# Interface mutations in a minibinder against Nocardia RNA polymerase subunit beta

The starting design is a 69-residue minibinder modelled against a largely helical surface of the DNA-directed RNA polymerase subunit beta from Nocardia. The target sequence used may represent a single domain. All structures and binding effects described here are computed predictions, not experimental measurements.

Target sequence: MDSRDEMGLDDIETPQQSRNALAGDTPRSRVDYYRSVCQLPAVLDPATGRIGFTAGMVWAVAIPSEVGQMVKADLDARKQGGGPIVTHPHSHTWTFLVRSDIPATMIAAESAWLRTCRIAILGNGDRVALPSPTDQGSDYRGWITAAHSVFRPSGRAVLHSVHSFLTPARRRAL

Starting design: MKVKPRVSDEQIERFGKKFLKFMYKFFLKKNGLKTASKEEFFKGLQKEIPKDPSGEFFLKKLKPVLFEN

Computed backbone of the complex, before any changes:
């Protein structure tokens, strides 16, 4: 016999209702939401409750959070929207979920200075972490901008925004 | 998962100047203004920045960049 018979009170009454303002907020139900509503190929690690996906149709750009603040504000001001953004506070990193439209030639051209700015393009085969309701401590992740739909910005647009703030004066190059 | 170094104060100051110039133009356009005080602009900027710890840190670093220049 499980202990469920005796301790079902917190499921029925108060803690259930206050946590279940977001009913279905378990690692498994969160994965289902990511897959069905957001079209993210999310996978649950049942041993840890962590959620992630392997980049393929969806890519990501990991950016230091202070630079991410600038990129998000820029994309919002241009009325493109920054799309879904995951924060990992322990590493001071924002991860922008983007379309897989960054050309290999652009990656090759930009890789050296991206590295100097601690920016990573997470492309085909790379693992991307998503928030799970059970994340805690140094593994905690949350949404700066939640994934509510299939919308994702162009990866090129995100990199262009990064370039506009982080690259030294380019006036004479035109 | 390892901890990444923060962006340096010098980088934030340099990048922040470009960012503040861009956001000021956006603030003026959004509000139909020809000009605005630094105080009015900064209040507007605070509303645009997410309310997570990185946002608080970012605003703390931007304030002297705006008001000293």
């Amino acid at each position: 016999m499980d202990s469920r018979d005796e301790m079902g009170l917190d499921d029925i009454e108060t803690p259930q209702q206050s946590r279940n303002a977001l009913a279905g907020d378990t690692p498994r139900s969160r994965v289902d939401y990511y897959r069905s509503v957001c079209q993210l190929p999310a996978v649950l690690d049942p041993a840890t409750g962590r959620i992630g996906f392997t980049a393929g149709m969806v890519w990501a750009v990991a950016i230091p959070s202070e630079v991410g603040q600038m990129v998000k504000a820029d994309l919002d001001a241009r009325k493109q929207g920054g799309g879904p953004i995951v924060t990992h506070p322990h590493s001071h990193t924002w991860t922008f979920l983007v379309r897989s439209d960054i050309p290999a030639t652009m990656i090759a051209a930009e890789s050296a200075w991206l590295r100097t700015c601690r920016i990573a393009i997470l492309g085909n085969g790379d693992r991307v972490a998503l928030p799970s309701p059970t994340d805690q401590g140094s593994d905690y992740r949350g949404w700066i901008t939640a994934a509510h739909s299939v919308f994702r910005p162009s990866g090129r647009a995100v990199l262009h925004s990064v370039h506009s703030f982080l690259t030294p004066a380019r006036r004479r190059a035109l | 998962m390892k901890v990444k170094p923060r962006v340096s104060d010098e980088q934030i100051e340099r990048f922040g100047k470009k960012f503040l110039k861009f956001m000021y133009k956006f603030f003026l356009k959004k509000n139909g203004l020809k000009t605005a005080s630094k105080e009015e602009f900064f209040k507007g900027l605070q509303k645009e920045i997410p309310k997570d710890p990185s946002g608080e840190f970012f605003l703390k670093k931007l304030k002297p960049v705006l008001f000293e220049n």

Binder helix 1 lays I12, F15, F19, F22, M23 and F26 along a target helix bearing E66, M70, A73, D74 and A77, while binder K18 reaches target F165 and T167. Binder helix 3 and the preceding loop sit around target E66, Q69 and W94, and the binder's N-terminal loop meets target P64, H90 and R118.

Each design is made from, and compared with, the baseline, meaning the best design up to that point.

## Design 1: F58S

F58, in binder helix 3, rests against target E66, Q69 and M70. Replacing it with serine is predicted to weaken binding, and the starting design remains the baseline. The variant cannot be placed reliably, but a small hydroxyl side chain probably leaves bare the surface that the ring covered.

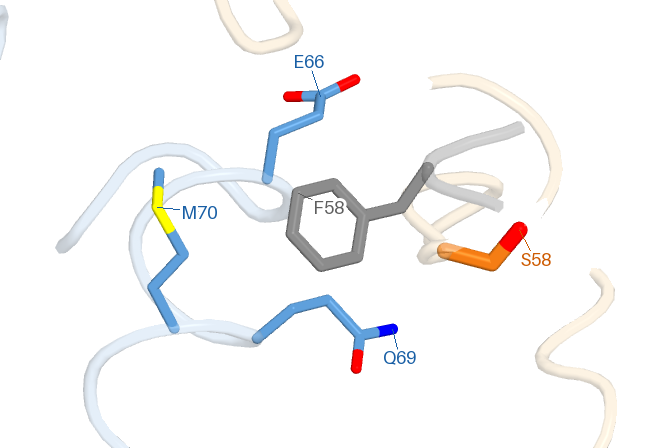
F58S overlaid on the baseline pose, with the old side chain in gray, the new one in orange and target E66, Q69 and M70 in blue. In every panel, a dashed line is a polar contact in that particular model; the description keeps to bonds found in a majority of the models.

## Design 2: R6A and F26V

Binder loop residue R6 makes a backbone hydrogen bond to target R118, and F26 in helix 1 touches target A77. Shortening both leaves predicted binding about the same, and neither mutation is kept. The binding geometry is uncertain, although the result suggests that neither large side chain is essential in this background.

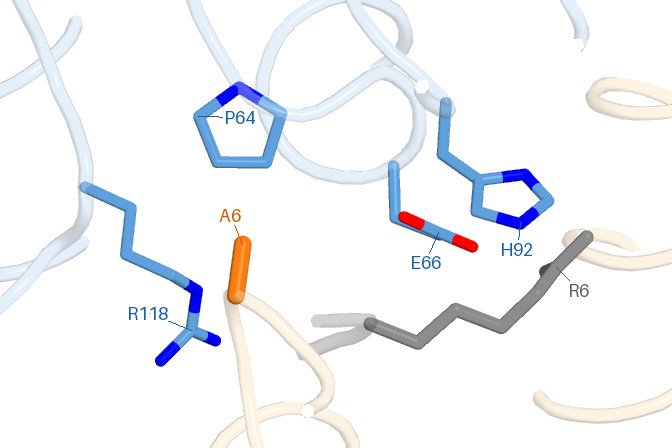
R6A superimposed on the baseline pose, near target P64, E66, H92 and R118.

## Design 3: M23I

Isoleucine replaces binder M23, which lies against target A73 from helix 1. The mutation is predicted to weaken binding and is dropped. No dependable model of the complex emerges; one possibility is that a β-branched residue fits over the small alanine less well than flexible methionine.

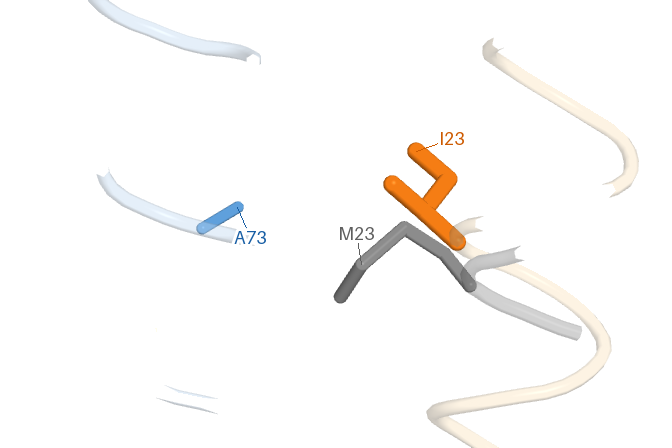
M23I and target A73, with the variant laid onto the baseline pose.

## Design 4: I49V

Binder I49, in the loop before helix 3, only grazes target Q69. Trimming it to valine is predicted to weaken binding, so isoleucine stays. The variant's placement is unresolved, and so marginal a contact does not explain the loss.

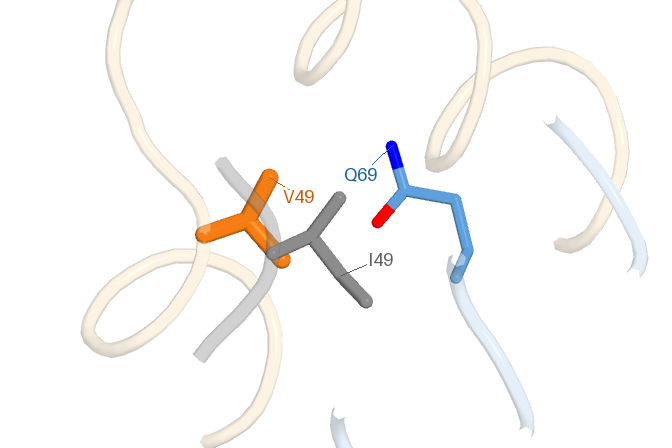
I49V overlaid on the baseline pose beside target Q69.

## Design 5: M1Y and F19Y

Binder M1 has no lasting contact with the target, whereas F19 in helix 1 nestles among target M70, A73 and F165. With tyrosine at both positions, predicted binding is essentially unchanged, and the baseline stands. Retaining an aromatic ring at position 19 may be sufficient, but the pose is uncertain and the two effects cannot be separated.

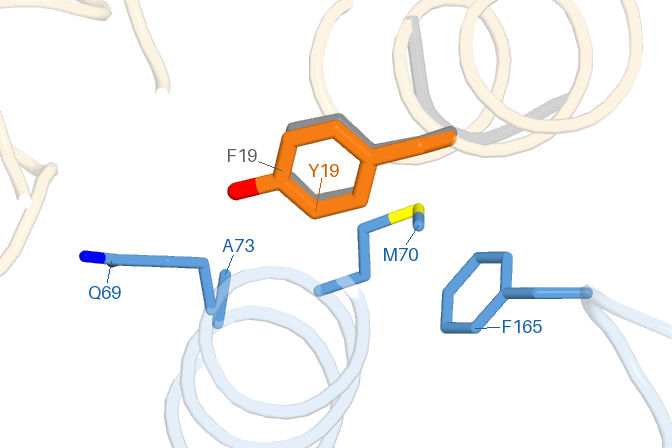
F19Y placed on the baseline pose among target Q69, M70, A73 and F165.

## Design 6: I12F

I12, early in binder helix 1, contacts target E66. Phenylalanine here is predicted to strengthen binding greatly, and this design becomes the baseline.

F12 keeps the contact with E66 and also reaches target M70. Aromatic rings pack well against methionine, so fuller coverage of this nonpolar patch is a likely source of the gain. The interface also shifts elsewhere: binder K61 gains a salt bridge to target E66, while binder P50 loses its packing against target Q69, W94 and I144.

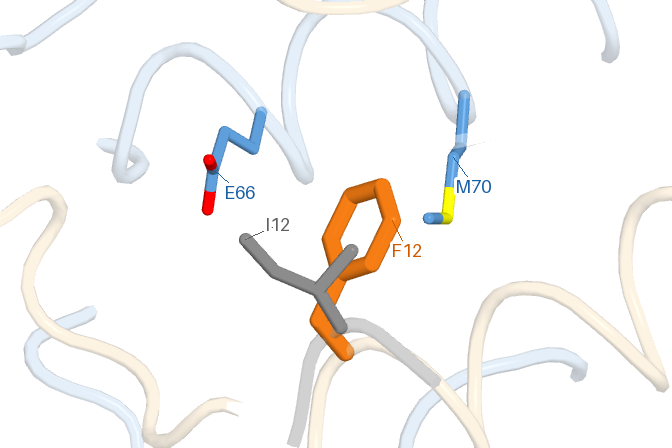
I12F with target E66 and M70.

## Design 7: F22K

In the new baseline, F22 of binder helix 1 leans on target F165. Its replacement by lysine is predicted to strengthen binding, and F22K is carried forward with I12F.

K22 lies along target D74 and F165, forms a salt bridge with D74 and hydrogen bonds to S164, although it also approaches the like charge of target R78. This partly polar site may simply be a poor home for a bulky phenyl ring; the comparison does not show that any one new bond is responsible.

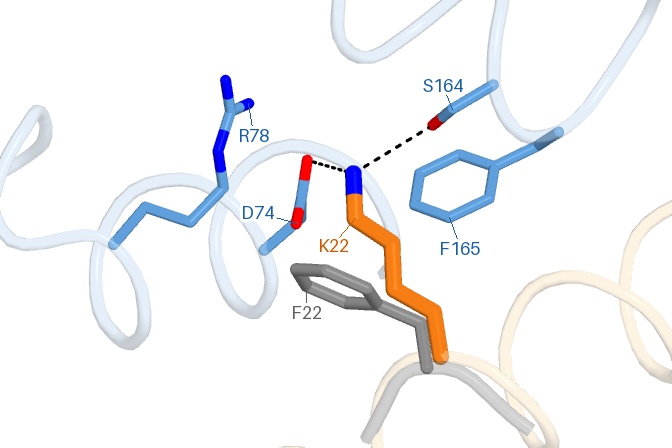
F22K with target D74, R78, S164 and F165.

## Design 8: F26E

Binder F26 now covers target A77 and R78 from helix 1. A glutamate in its place is predicted to weaken binding sharply and is not retained. E26 makes no persistent target contact despite the nearby arginine, which suggests that the site rewards nonpolar packing more than a complementary charge.

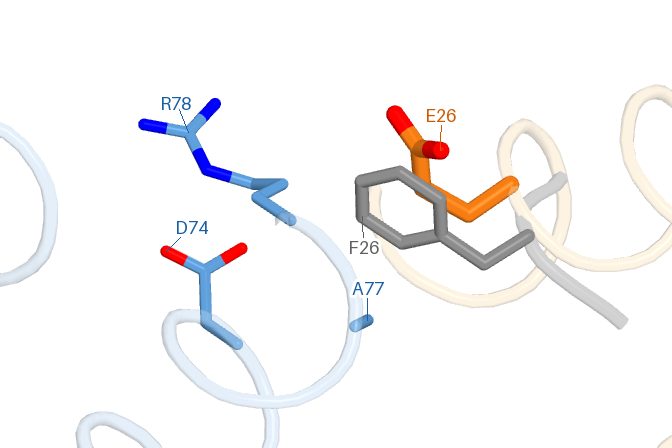
F26E near target D74, A77 and R78.

## Design 9: I49L

Binder loop residue I49, which brushes target Q69 and A73, is exchanged for its isomer leucine. Predicted binding weakens, leaving the baseline in place. L49 makes the same faint contacts, so the interface offers no explanation. Since valine is also unfavorable, isoleucine may help to shape the binder's own loop.

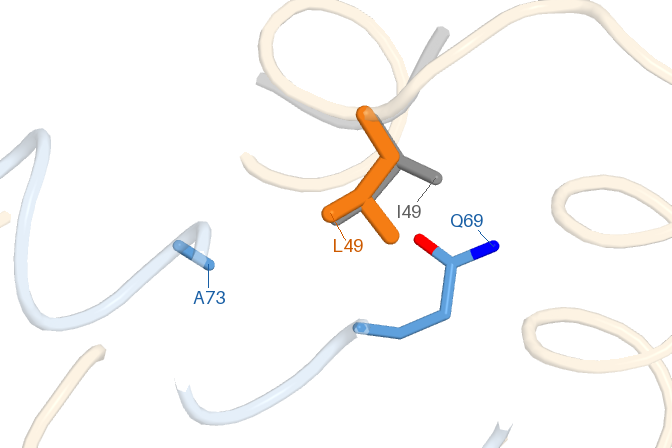
I49L beside target Q69 and A73.

## Design 10: K18D

K18 in binder helix 1 lies against target F165 and hydrogen bonds to the backbone of T167. Reversing its charge is predicted to weaken binding, and lysine is kept.

D18 still touches F165 and forms a salt bridge with target R171. Binder Q11 also gains a hydrogen bond to the target T116 backbone, and binder M23 reaches target A77. These additions apparently fail to offset the lost bond to T167, which a carboxylate cannot donate.

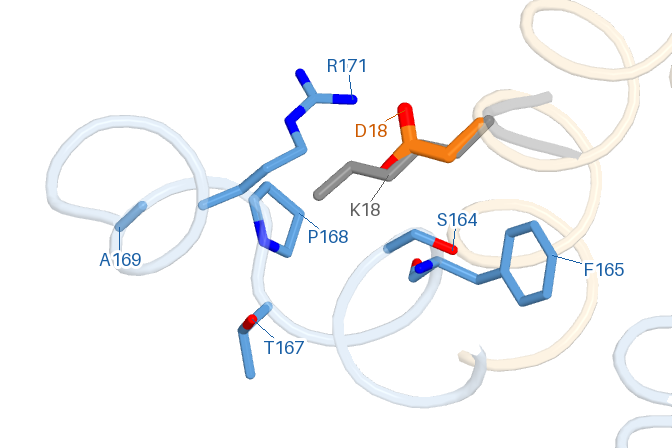
K18D with target S164, F165, T167 and R171.

## Design 11: R6Q and K22V

In the current baseline, binder R6 forms a salt bridge with target E66, packs and hydrogen bonds with H92, and keeps its backbone bond to R118. Binder K22 engages target D74, S164 and F165. Together, R6Q and K22V have little effect on predicted binding and are not adopted.

Q6 sits against target P64 and H92 and bonds to the backbone of S91 and H92, while V22 touches only F165. Both salt bridges therefore seem dispensable, although opposing effects could be cancelling.

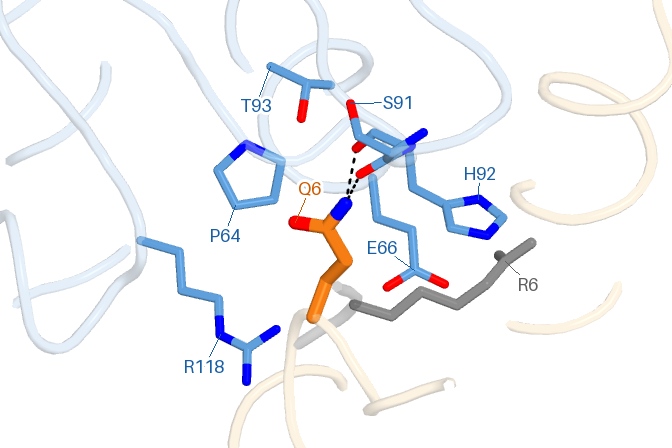
R6Q among target P64, E66, S91, H92 and R118.

## Design 12: F15L and K61D

F15 in binder helix 1 contacts target V67, M70 and L166, and K61 in helix 3 pairs with the charge of target E66. The double mutation is predicted to weaken binding severely and is discarded. No reliable bound arrangement is found. Leucine may underfill the hydrophobic patch and aspartate may repel E66, but neither can be blamed individually.

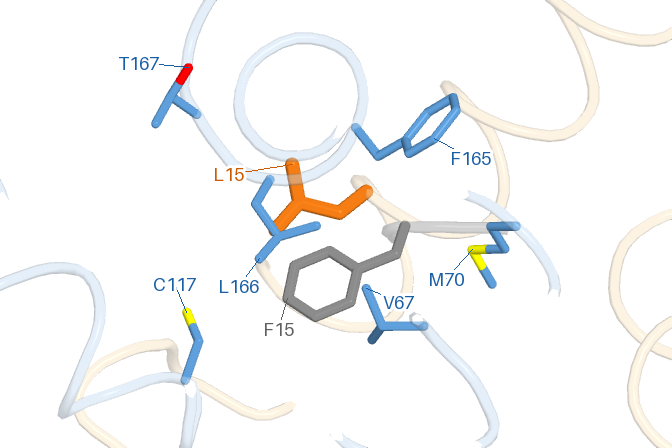
F15L superimposed on the baseline pose, with target V67, M70, F165 and L166.

## Design 13: F58L

Leucine replaces binder F58, which in this baseline meets target Q69 and M70 from helix 3. Binding is predicted to weaken greatly, so phenylalanine remains.

L58 touches the same two residues, but binder V7 loses target P64 and binder F15 loses target V67, while binder K18 gains a hydrogen bond to target T167. Taken with F58S, this suggests that the full ring helps to seat the binder and that hydrophobicity alone is insufficient.

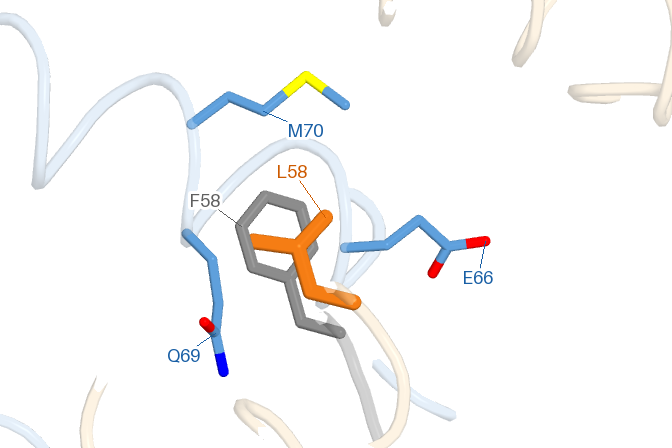
F58L with target E66, Q69 and M70.

## Design 14: M1W

The binder's N-terminal methionine has no stable partner on the target. Tryptophan leaves predicted binding much as it was and is not carried forward. W1 hydrogen bonds to target H90 and rests against H90 and S138, but the cost of ordering a flexible terminus may cancel the benefit.

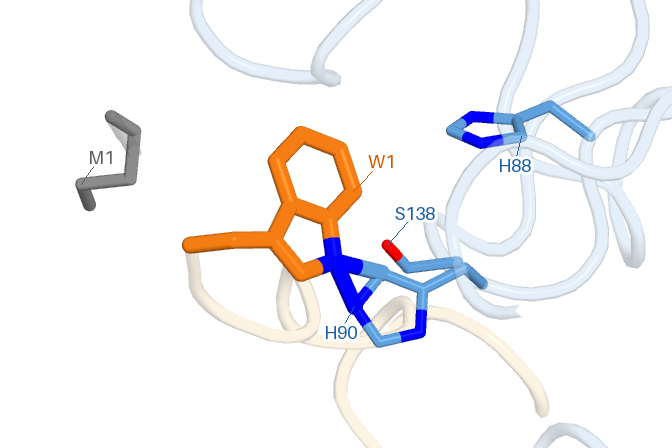
M1W near target H88, H90 and S138, with the baseline binder laid onto the new pose.

## Design 15: K18R

Arginine replaces binder K18, the helix 1 partner of target F165 and the T167 backbone. No appreciable change in binding is predicted, and the baseline holds. R18 keeps the F165 contact and also hydrogen bonds to T167. Set beside K18D, this points to a preference for a long, positively charged hydrogen bond donor.

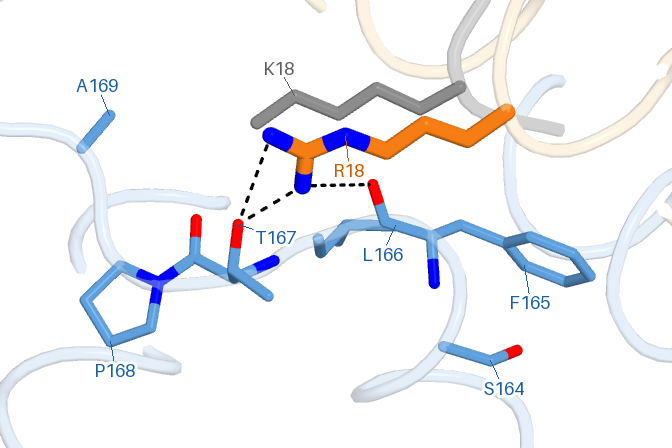
K18R alongside target residues S164 to A169.

## Design 16: K22N

Binder K22 pairs with target D74, touches F165 and bonds to S164, close to R78. With asparagine, predicted binding is about equal, so lysine stays.

N22 hydrogen bonds to the S164 backbone, and binder M23 gains a contact with target A77. The salt bridge again appears optional, perhaps because removing the charge also relieves repulsion from R78.

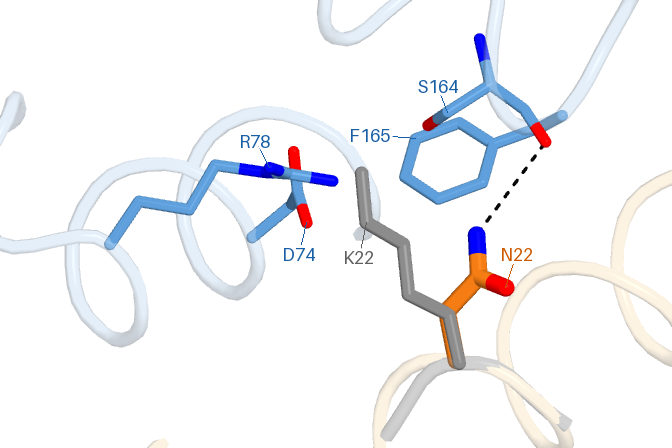
K22N with target D74, R78, S164 and F165.

## Design 17: R6S and S54E

Binder loop residue R6 engages target E66, H92 and R118, while S54 in helix 3 hydrogen bonds to target Q69. The two mutations together are predicted to strengthen binding, and both enter the baseline.

S6 tucks against target P64, S65 and H92, hydrogen bonds to the S65 and E66 backbone and to the E66 side chain, and retains the backbone bond to R118. Nearby, binder V7 gains a backbone bond to E66 and binder K4 meets H92. E54 bonds to Q69 through its backbone and reaches target T87 and W94 with further hydrogen bonds. Serine may let the loop settle closer while glutamate spans a wider gap, but their contributions are not separated.

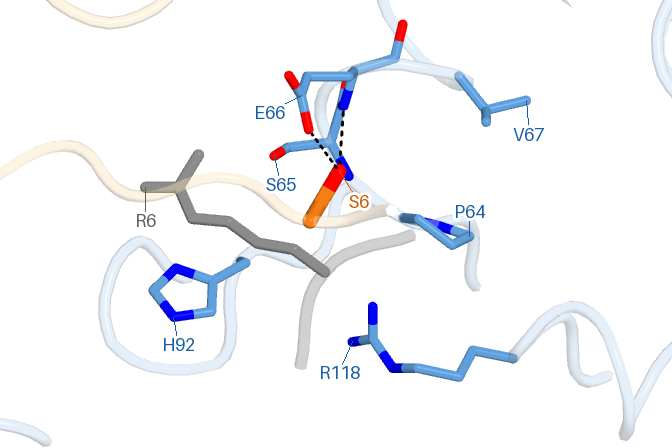
R6S among target P64, S65, E66, H92 and R118.

## Design 18: K18R and K22H

On binder helix 1, K18 contacts target F165 and T167, and K22 contacts target D74, S164 and F165. Substituting arginine and histidine, respectively, is predicted neither to strengthen nor to weaken binding appreciably, and both lysines are kept.

Both new residues lie against F165. R18 bonds to the backbone of F165 and T167, and H22 to target D74 and R78, so the design probably trades one set of polar contacts for a comparable one.

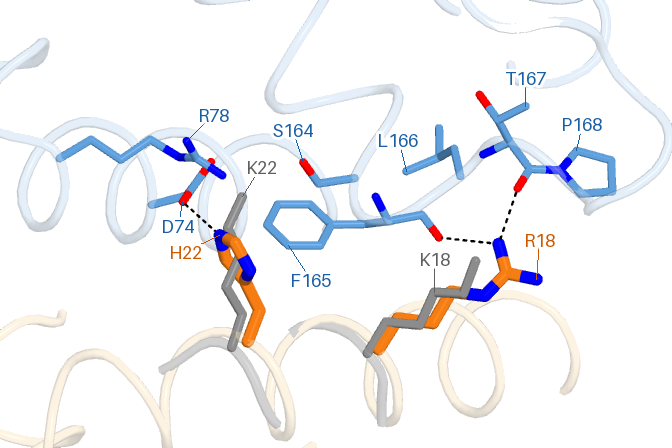
K18R and K22H with target D74, R78, S164, F165 and T167.

## The design carrying R6S, I12F, F22K and S54E

Design 17 is the best of the series. Its four mutations together are predicted to strengthen binding greatly over the starting design, and its interface is modelled with confidence.

Final design: MKVKPSVSDEQFERFGKKFLKKMYKFFLKKNGLKTASKEEFFKGLQKEIPKDPEGEFFLKKLKPVLFEN

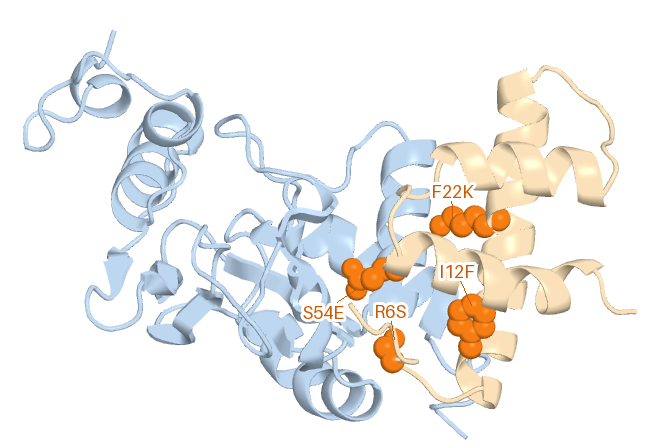
The final complex, with the target in pale blue, the binder in pale orange and side chains that differ from the start as orange spheres.

## What the target wants from a binder

The predictions favor an aromatic cluster around target M70, built from binder F12, F15, F19 and F58. The evidence is most direct at positions 12 and 58, where phenylalanine far outperforms the aliphatic residue compared with it. Further along helix 1, methionine at 23 and a nonpolar residue at 26 suit target A73 and A77.

Around this core, the predictions favor lysine or arginine at binder position 18 for target F165 and T167, and serine at 6 combined with glutamate at 54 for hydrogen bonds near target E66, T87 and W94. Binder K61 complements E66, although its own contribution is not isolated. Position 22 does better with lysine than phenylalanine but tolerates several alternatives, and aromatic residues at position 1 bring no evident gain.

The changes the predictions disfavor are shrinking binder F58, placing an acid at 18 or 26, putting isoleucine at 23, combining F15L with K61D, and exchanging I49 even for valine or leucine.